The target is an MPN domain-containing protein with the sequence: MLRLPAAVRTSMVAHAREGAPAEVCGVLAGTHNDQSTASAAARATNAAAAPRSRYELDPGEQLTLMRDLEANGHEVVGFYHSHPRGPPAPSDVDAHEATWVGYSYVIVSLGGDEPVVRSWRWTGERFEREAVRVQD

The starting design is a 64-residue minibinder: MKVYHRIRRINKNKYALEFYYFEDGEPVLAATIELPKSIMVKISRKTIKKLQKLVEKLVKELKQ

This is the structural model for those sequences.
Amino acid sequence: MLRLPAAVRTSMVAHAREGAPAEVCGVLAGTHNDQSTASAAARATNAAAAPRSRYELDPGEQLTLMRDLEANGHEVVGFYHSHPRGPPAPSDVDAHEATWVGYSYVIVSLGGDEPVVRSWRWTGERFEREAVRVQD
Amino acid sequence: MKVYHRIRRINKNKYALEFYYFEDGEPVLAATIELPKSIMVKISRKTIKKLQKLVEKLVKELKQ
Repeated sequence: MLRLPAAVRTSMVAHAREGAPAEVCGVLAGTHNDQSTASAAARATNAAAAPRSRYELDPGEQLTLMRDLEANGHEVVGFYHSHPRGPPAPSDVDAHEATWVGYSYVIVSLGGDEPVVRSWRWTGERFEREAVRVQD
Repeated sequence: MKVYHRIRRINKNKYALEFYYFEDGEPVLAATIELPKSIMVKISRKTIKKLQKLVEKLVKELKQ
């Protein structure tokens, strides 16, 4: 289960809309456990060569964002990326590229009439959907 | 000195658990452990944190 402050959800949706039709990505931080709280989101640059269908988080930027977030008393809980035209579910490519076992992968989909935000935990073999609880 | 980790895929069956510290605002690779996928998926966050602390200790000893 992922606890997601409404402001953080809004910021991820805004990021996804600003970046469409390219995928966007970022880092989520807060408290990491079975019921993570994503208290903060940090935007990252999508470094993928084909950003309309792929995302790539630059390793140096990832480390810098993690350092800055952890300096504020947070720990990394996961990552987010957007599907400007695709469903709110991980693609086969997402599953092939996932590496962070036990971390949340949040997908912001703009493919339907309204933005949909869903969260998945990477098990090392598959994504398992987890409930998202939006908090005020 | 604080150490951070990254998990990188080397190929379909092998992962790199990489440990970094920052020097003058830049990430510096301190250590890499290459692990088969079968081990990487079982390693706990607690174990990774213990490895981070060991790397922190090593870097401190080498920078006397």

All structures, and the effects of all sequence changes, are computed predictions rather than measurements.

The first mutant, R6E, lies in the binder's first strand and is predicted to be harmful. The original arginine rests against target Pro59 and Leu63 and hydrogen-bonds to Gln62. With glutamate, the binder cannot be placed reliably on the target, perhaps because a short, acidic side chain suits this largely nonpolar patch poorly. The starting design remains the template, the best design so far on which each mutant is built.

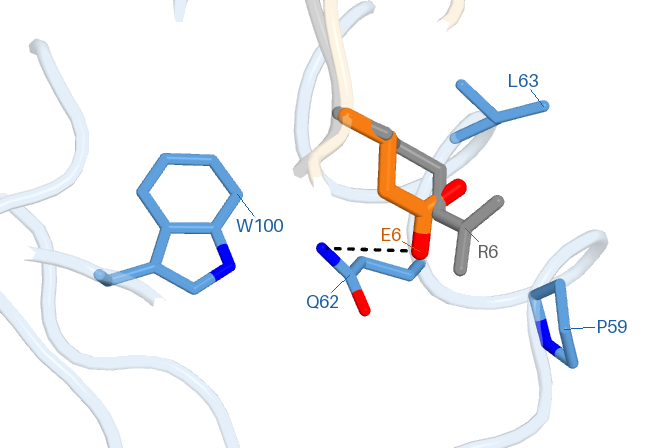
R6E beside target Pro59, Gln62, Leu63 and Trp100, with the old side chain in gray, the new one in orange and target residues in blue. Each close-up shows one of several predicted models, with close polar atoms joined by dashes; the discussion ignores those that don't recur across predictions.

In the binder's second helix, Q52R is predicted to be helpful. The glutamine has no lasting contact with the target, whereas the longer, positively charged arginine forms a salt bridge with target Glu70. This new charge pair is the likely source of the gain, and the mutant becomes the template.

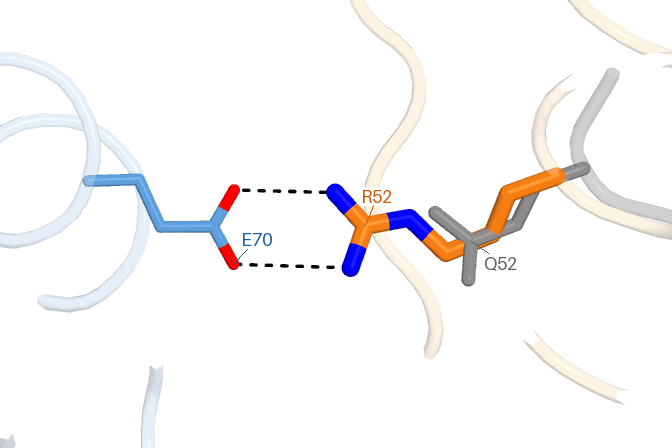
Q52R shown with target Glu70.

V41P, in the first helix, is predicted to be harmless. Proline lies against target Gly124 just as valine does, which suggests that either compact, nonpolar side chain can cover this part of the loop. As the change brings no advantage, the template keeps valine.

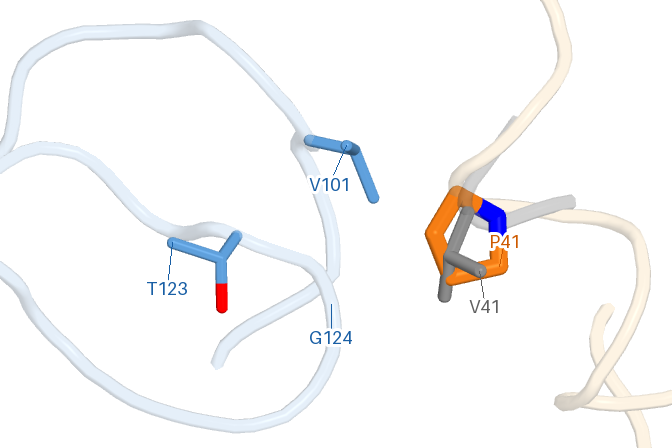
V41P shown with target Val101, Thr123 and Gly124.

The first-strand change Y4F is predicted to be neutral. Phenylalanine keeps the tyrosine's contacts with target Arg67 and Glu70 and adds Met66, while binder Lys2 regains a salt bridge to target Glu70 seen in the starting design. The tyrosine hydroxyl thus appears dispensable, but the added contacts yield no clear benefit and the change is not kept.

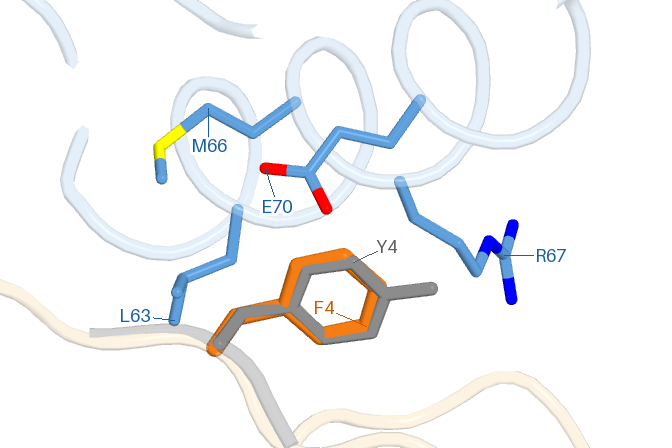
Y4F beside target Leu63, Met66, Arg67 and Glu70.

For Y15E, in the second strand, the prediction is a harmless change. Glutamate touches target Thr99 as tyrosine does, so that contact does not seem to need a ring. Elsewhere, binder Lys37 gains a hydrogen bond to the backbone of target Gly124 and binder Arg45 meets target Tyr103, while binder Arg6 loses its hydrogen bond to target Gln62. These shifts may offset one another, and the template stands.

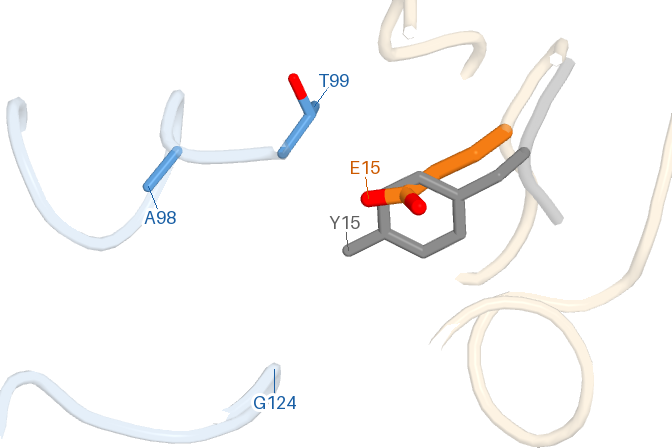
Y15E with target Ala98, Thr99 and Gly124.

H5I places a branched, nonpolar residue in the first strand and is predicted to make little difference. Both side chains lean on target Trp100. Binder Met40 picks up a contact with target Val101, and the hydrogen bond from binder Arg6 to target Gln62 is again lost. The tryptophan apparently accepts either neighbor, and histidine is retained.

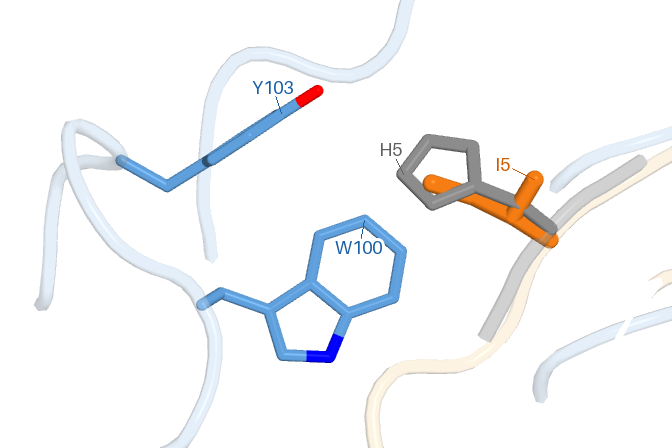
H5I beside target Trp100 and Tyr103.

The mutant Y4L is predicted to be helpful. Where tyrosine lies against target Arg67 and Glu70, leucine sits among Leu63, Met66 and Arg67, toward the more hydrophobic part of that helix. Since phenylalanine gives no such gain, leucine's smaller, branched shape may fit better here. Binder Lys37 also comes to touch target Glu125, and binder Val41 leaves target Gly124. Y4L joins Q52R in the template.

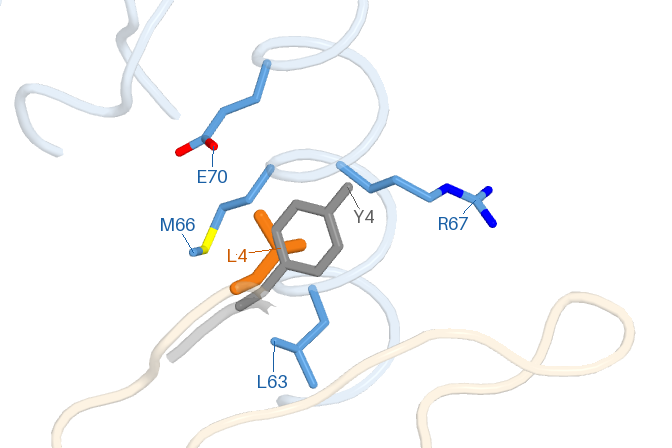
Y4L beside target Leu63, Met66, Arg67 and Glu70.

R6T/K14T/V41I alters the first strand, second strand and first helix together, and the combination is predicted to be helpful. Binder Thr6 keeps the arginine's contacts with target Leu63 and Trp100 but gives up Pro59. Binder Ile41 spans target Val101 and Gly124, where valine reaches only Val101, and position 14 has no stable contact in either form. In addition, binder Arg9 meets target Thr99, binder Arg45 forms a salt bridge with target Asp34, and binder Phe22 loses target Thr64. Removing a charge from a nonpolar patch and enlarging residue 41 could both contribute, but neither is isolated. All three changes are carried forward.

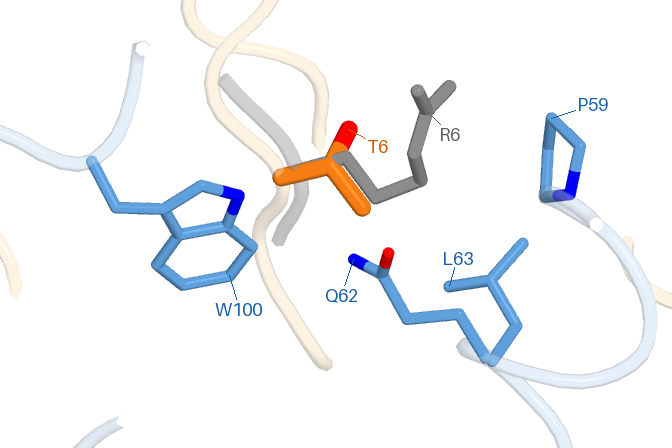
R6T with target Pro59, Gln62, Leu63 and Trp100.

Y20I, in the second strand, is predicted to be very harmful. The template's tyrosine lies against target Leu63, and with isoleucine no dependable arrangement of the complex emerges. Hydrophobicity alone therefore seems insufficient. The reach of the ring may matter, either for covering the leucine or for supporting the binder's own sheet, and tyrosine stays.

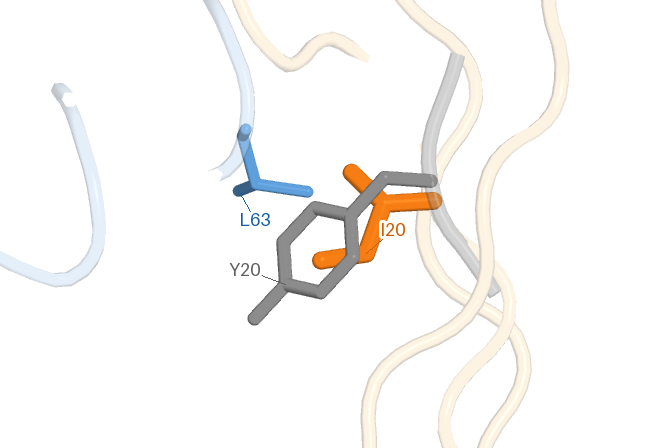
Y20I near target Leu63, with the mutant laid onto the template's pose.

The first-strand change I7L is predicted to be harmful. Both isomers contact target Thr99 and Trp100, but leucine loses the backbone hydrogen bond to Thr99. Binder Arg9 also parts from that threonine, although binder Lys37 gains a hydrogen bond to the backbone of target Gly124. Isoleucine, which favors strand geometry, may position this segment better, and it remains in the template.

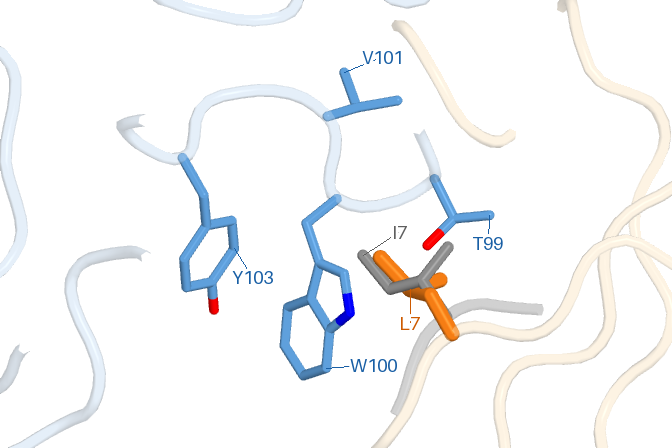
I7L beside target Thr99, Trp100, Val101 and Tyr103.

Together, the changes in K2A/T6F are predicted to be helpful. Binder position 2, in a loop, has no persistent target contact before or after. At position 6, phenylalanine extends the threonine's contacts with target Leu63 and Trp100 to Pro59 and Gln62, and binder Phe22 recovers target Thr64. A large, uncharged ring filling this patch is a plausible explanation, although a contribution from K2A cannot be excluded. This mutant becomes the template.

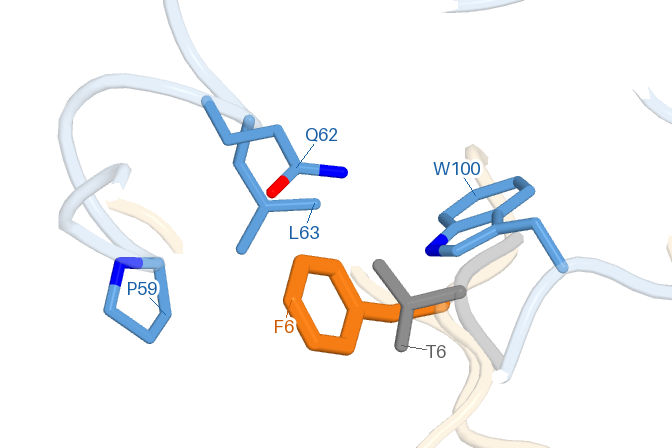
T6F with target Pro59, Gln62, Leu63 and Trp100.

F6Y/I7V/Y20M, spread over the first two strands, is predicted to be harmful. Yet each new residue keeps its predecessor's partners. Binder Tyr6 touches target Pro59, Gln62, Leu63 and Trp100; binder Val7 holds target Thr99 and Trp100, backbone hydrogen bond included; and binder Met20 meets target Leu63. The contacts do not explain the loss, and no single change can be blamed. None is adopted.

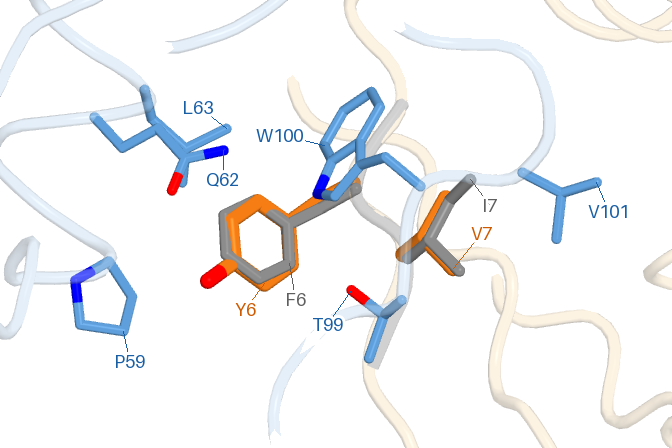
F6Y and I7V with target Pro59, Gln62, Leu63, Thr99, Trp100 and Val101.

In the same two strands, F6R/Y20F/F22M is predicted to be severely harmful. Binder Phe20 still touches target Leu63, but binder Arg6 retains only target Trp100, and binder Met22 keeps target Arg67 while losing Leu63 and Thr64. Binder Leu4 also loses a contact it makes with target Glu70 in the template. A new hydrogen bond from binder Tyr15 to the backbone of target Gly124 and a salt bridge from binder Lys37 to target Glu125 do not compensate. Thinner packing around target Leu63 is a likely cause, and the template is unchanged.

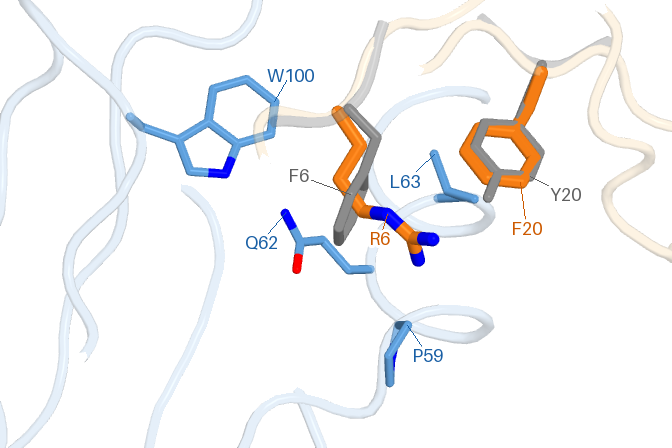
F6R and Y20F with target Pro59, Gln62, Leu63 and Trp100.

The single change L4N is predicted to be very harmful. Leucine lies against target Leu63, Met66, Arg67 and Glu70, whereas the asparagine mutant has no well-defined position on the target. The two side chains are similar in size, so the probable difficulty is a polar amide facing a mostly nonpolar surface. Leucine is kept.

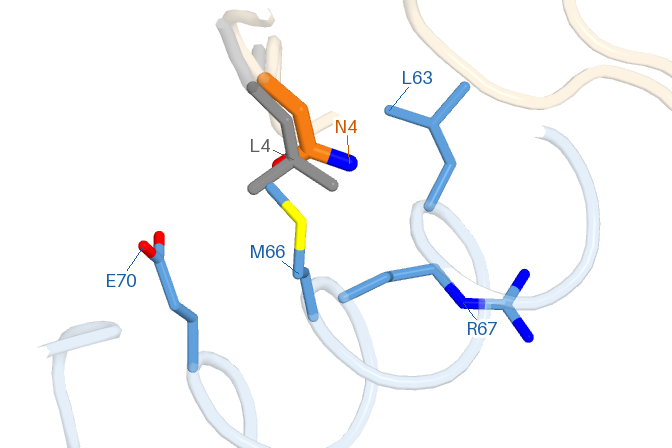
L4N beside target Leu63, Met66, Arg67 and Glu70, with the mutant laid onto the template's pose.

For H5I/I7F/R52K, the predicted effect is harmful. In the template, binder His5 rests on target Trp100 and hydrogen-bonds to Tyr103, while isoleucine only grazes target Met66 and Trp100. Binder Phe7 preserves the contacts of Ile7 and adds target Tyr103, binder Lys52 maintains the salt bridge to target Glu70, and binder Phe22 loses target Thr64. The missing histidine contacts may matter, but H5I alone is harmless in an earlier template, so the cause is unresolved. The mutant is set aside.

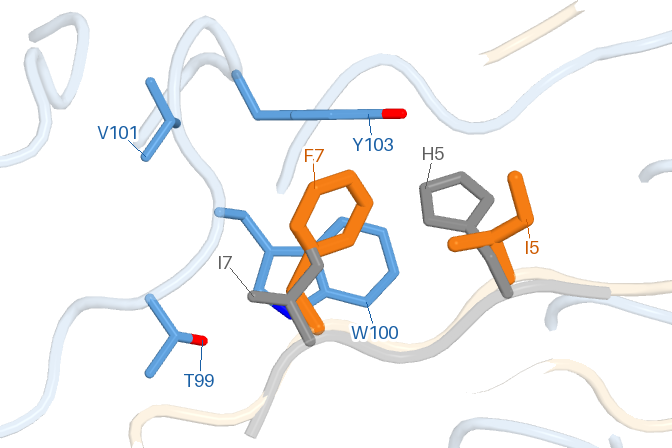
I7F and H5I with target Thr99, Trp100, Val101 and Tyr103.

R52Y, in the second helix, is predicted to be strongly harmful. The salt bridge to target Glu70 disappears, and tyrosine finds no stable partner in its place. Read alongside Q52R, this suggests that a long, positively charged side chain is valuable here, and the template retains arginine.

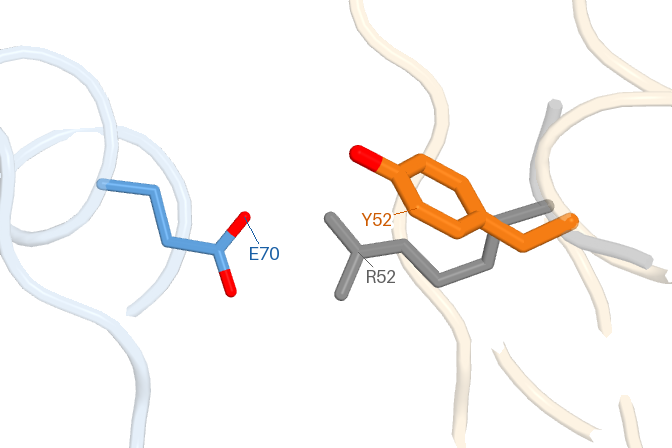
R52Y shown with target Glu70.

The first-strand mutant R9H is predicted to be harmless. Histidine reproduces the arginine's hydrogen bonds to the backbone of target His96 and Ala98, along with its contact with Thr99. Hydrogen bonding therefore seems to count for more here than length or a full positive charge. With no clear gain, the template stays as it is.

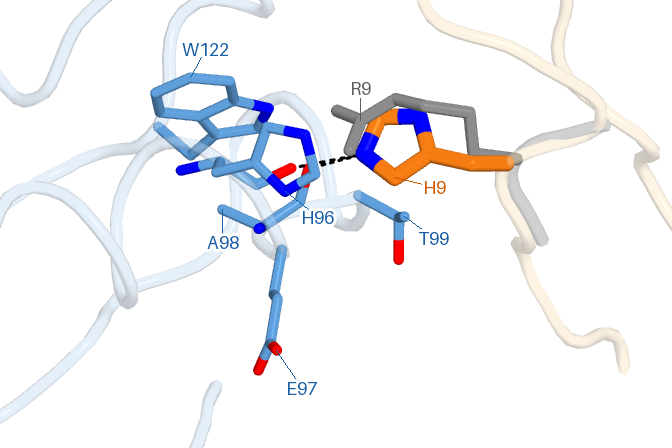
R9H with target His96, Glu97, Ala98, Thr99 and Trp122.

H5G/P27L, in the first and third strands, is predicted to be very harmful. The binder adopts a different pose, in which its Gly5 makes a backbone hydrogen bond to target Glu56 in place of the histidine's contacts with target Trp100 and Tyr103. Binder Leu27 has no consistent contact, whereas proline touches target Leu63. Glycine may loosen the strand, but the two effects cannot be separated, and neither change is kept.

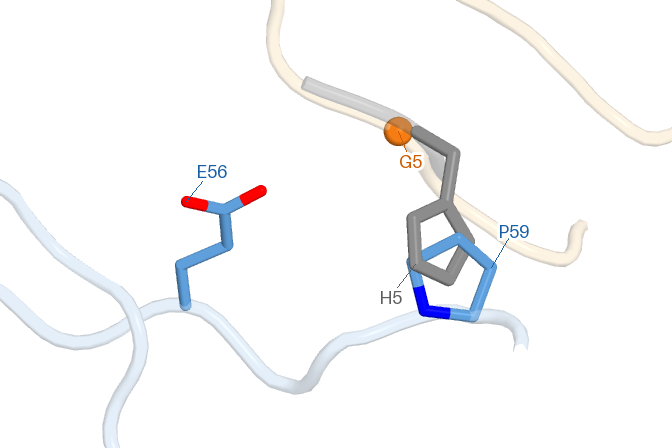
H5G near target Glu56 and Pro59, with the template binder laid onto the mutant's pose.

In the second helix, R45Q/R52Y is predicted to be severely harmful. Binder Arg45 touches target His32 and Asn33 and forms a salt bridge with Asp34; glutamine instead contacts and hydrogen-bonds to target His32 and Tyr103. Binder Tyr52 again lacks the bridge to target Glu70. Because R52Y is very harmful alone, this mutant says little about R45Q, and it is not adopted.

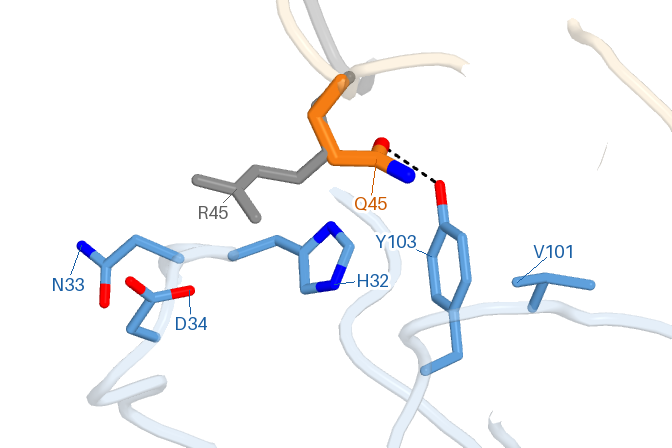
R45Q with target His32, Asn33, Asp34, Val101 and Tyr103.

The best design overall carries K2A/Y4L/R6F/K14T/V41I/Q52R, has a confidently modelled interface and is predicted to be far better than the start. Its sequence is: MAVLHFIRRINKNTYALEFYYFEDGEPVLAATIELPKSIMIKISRKTIKKLRKLVEKLVKELKQ

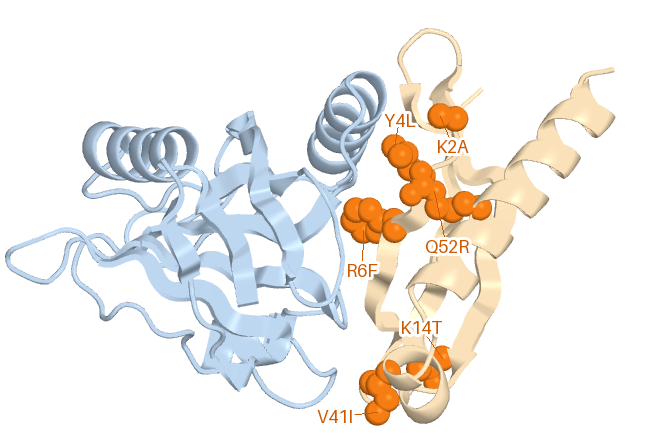
The whole final complex, with the target in pale blue, the binder in pale orange and side chains that differ from the start as orange spheres.

The predictions favor a binder that surrounds target Leu63 and its helical neighbors with nonpolar side chains. Leucine is preferred at binder position 4, and the best design has phenylalanine at position 6, reaching from target Pro59 to Trp100. Binder Tyr20, Phe22 and Pro27 complete this cluster. Along the adjacent target loop, the predictions favor isoleucine at binder position 7, with its backbone hydrogen bond to target Thr99, and a hydrogen-bonding residue such as arginine or histidine at position 9. Binder His5 links target Trp100 and Tyr103.

Around this center, the predictions favor positive charges facing the target's acidic residues. The clearest case is binder Arg52 with target Glu70; binder Arg45 and Lys49 pair with target Asp34 and Glu75, respectively, though neither is tested alone. Binder positions 15 and 41 appear more tolerant. The single changes to avoid are asparagine at position 4, glutamate at 6, leucine at 7, isoleucine at 20 and tyrosine at 52. Combinations that strip contacts from target Leu63 are also disfavored, even when they add polar contacts elsewhere.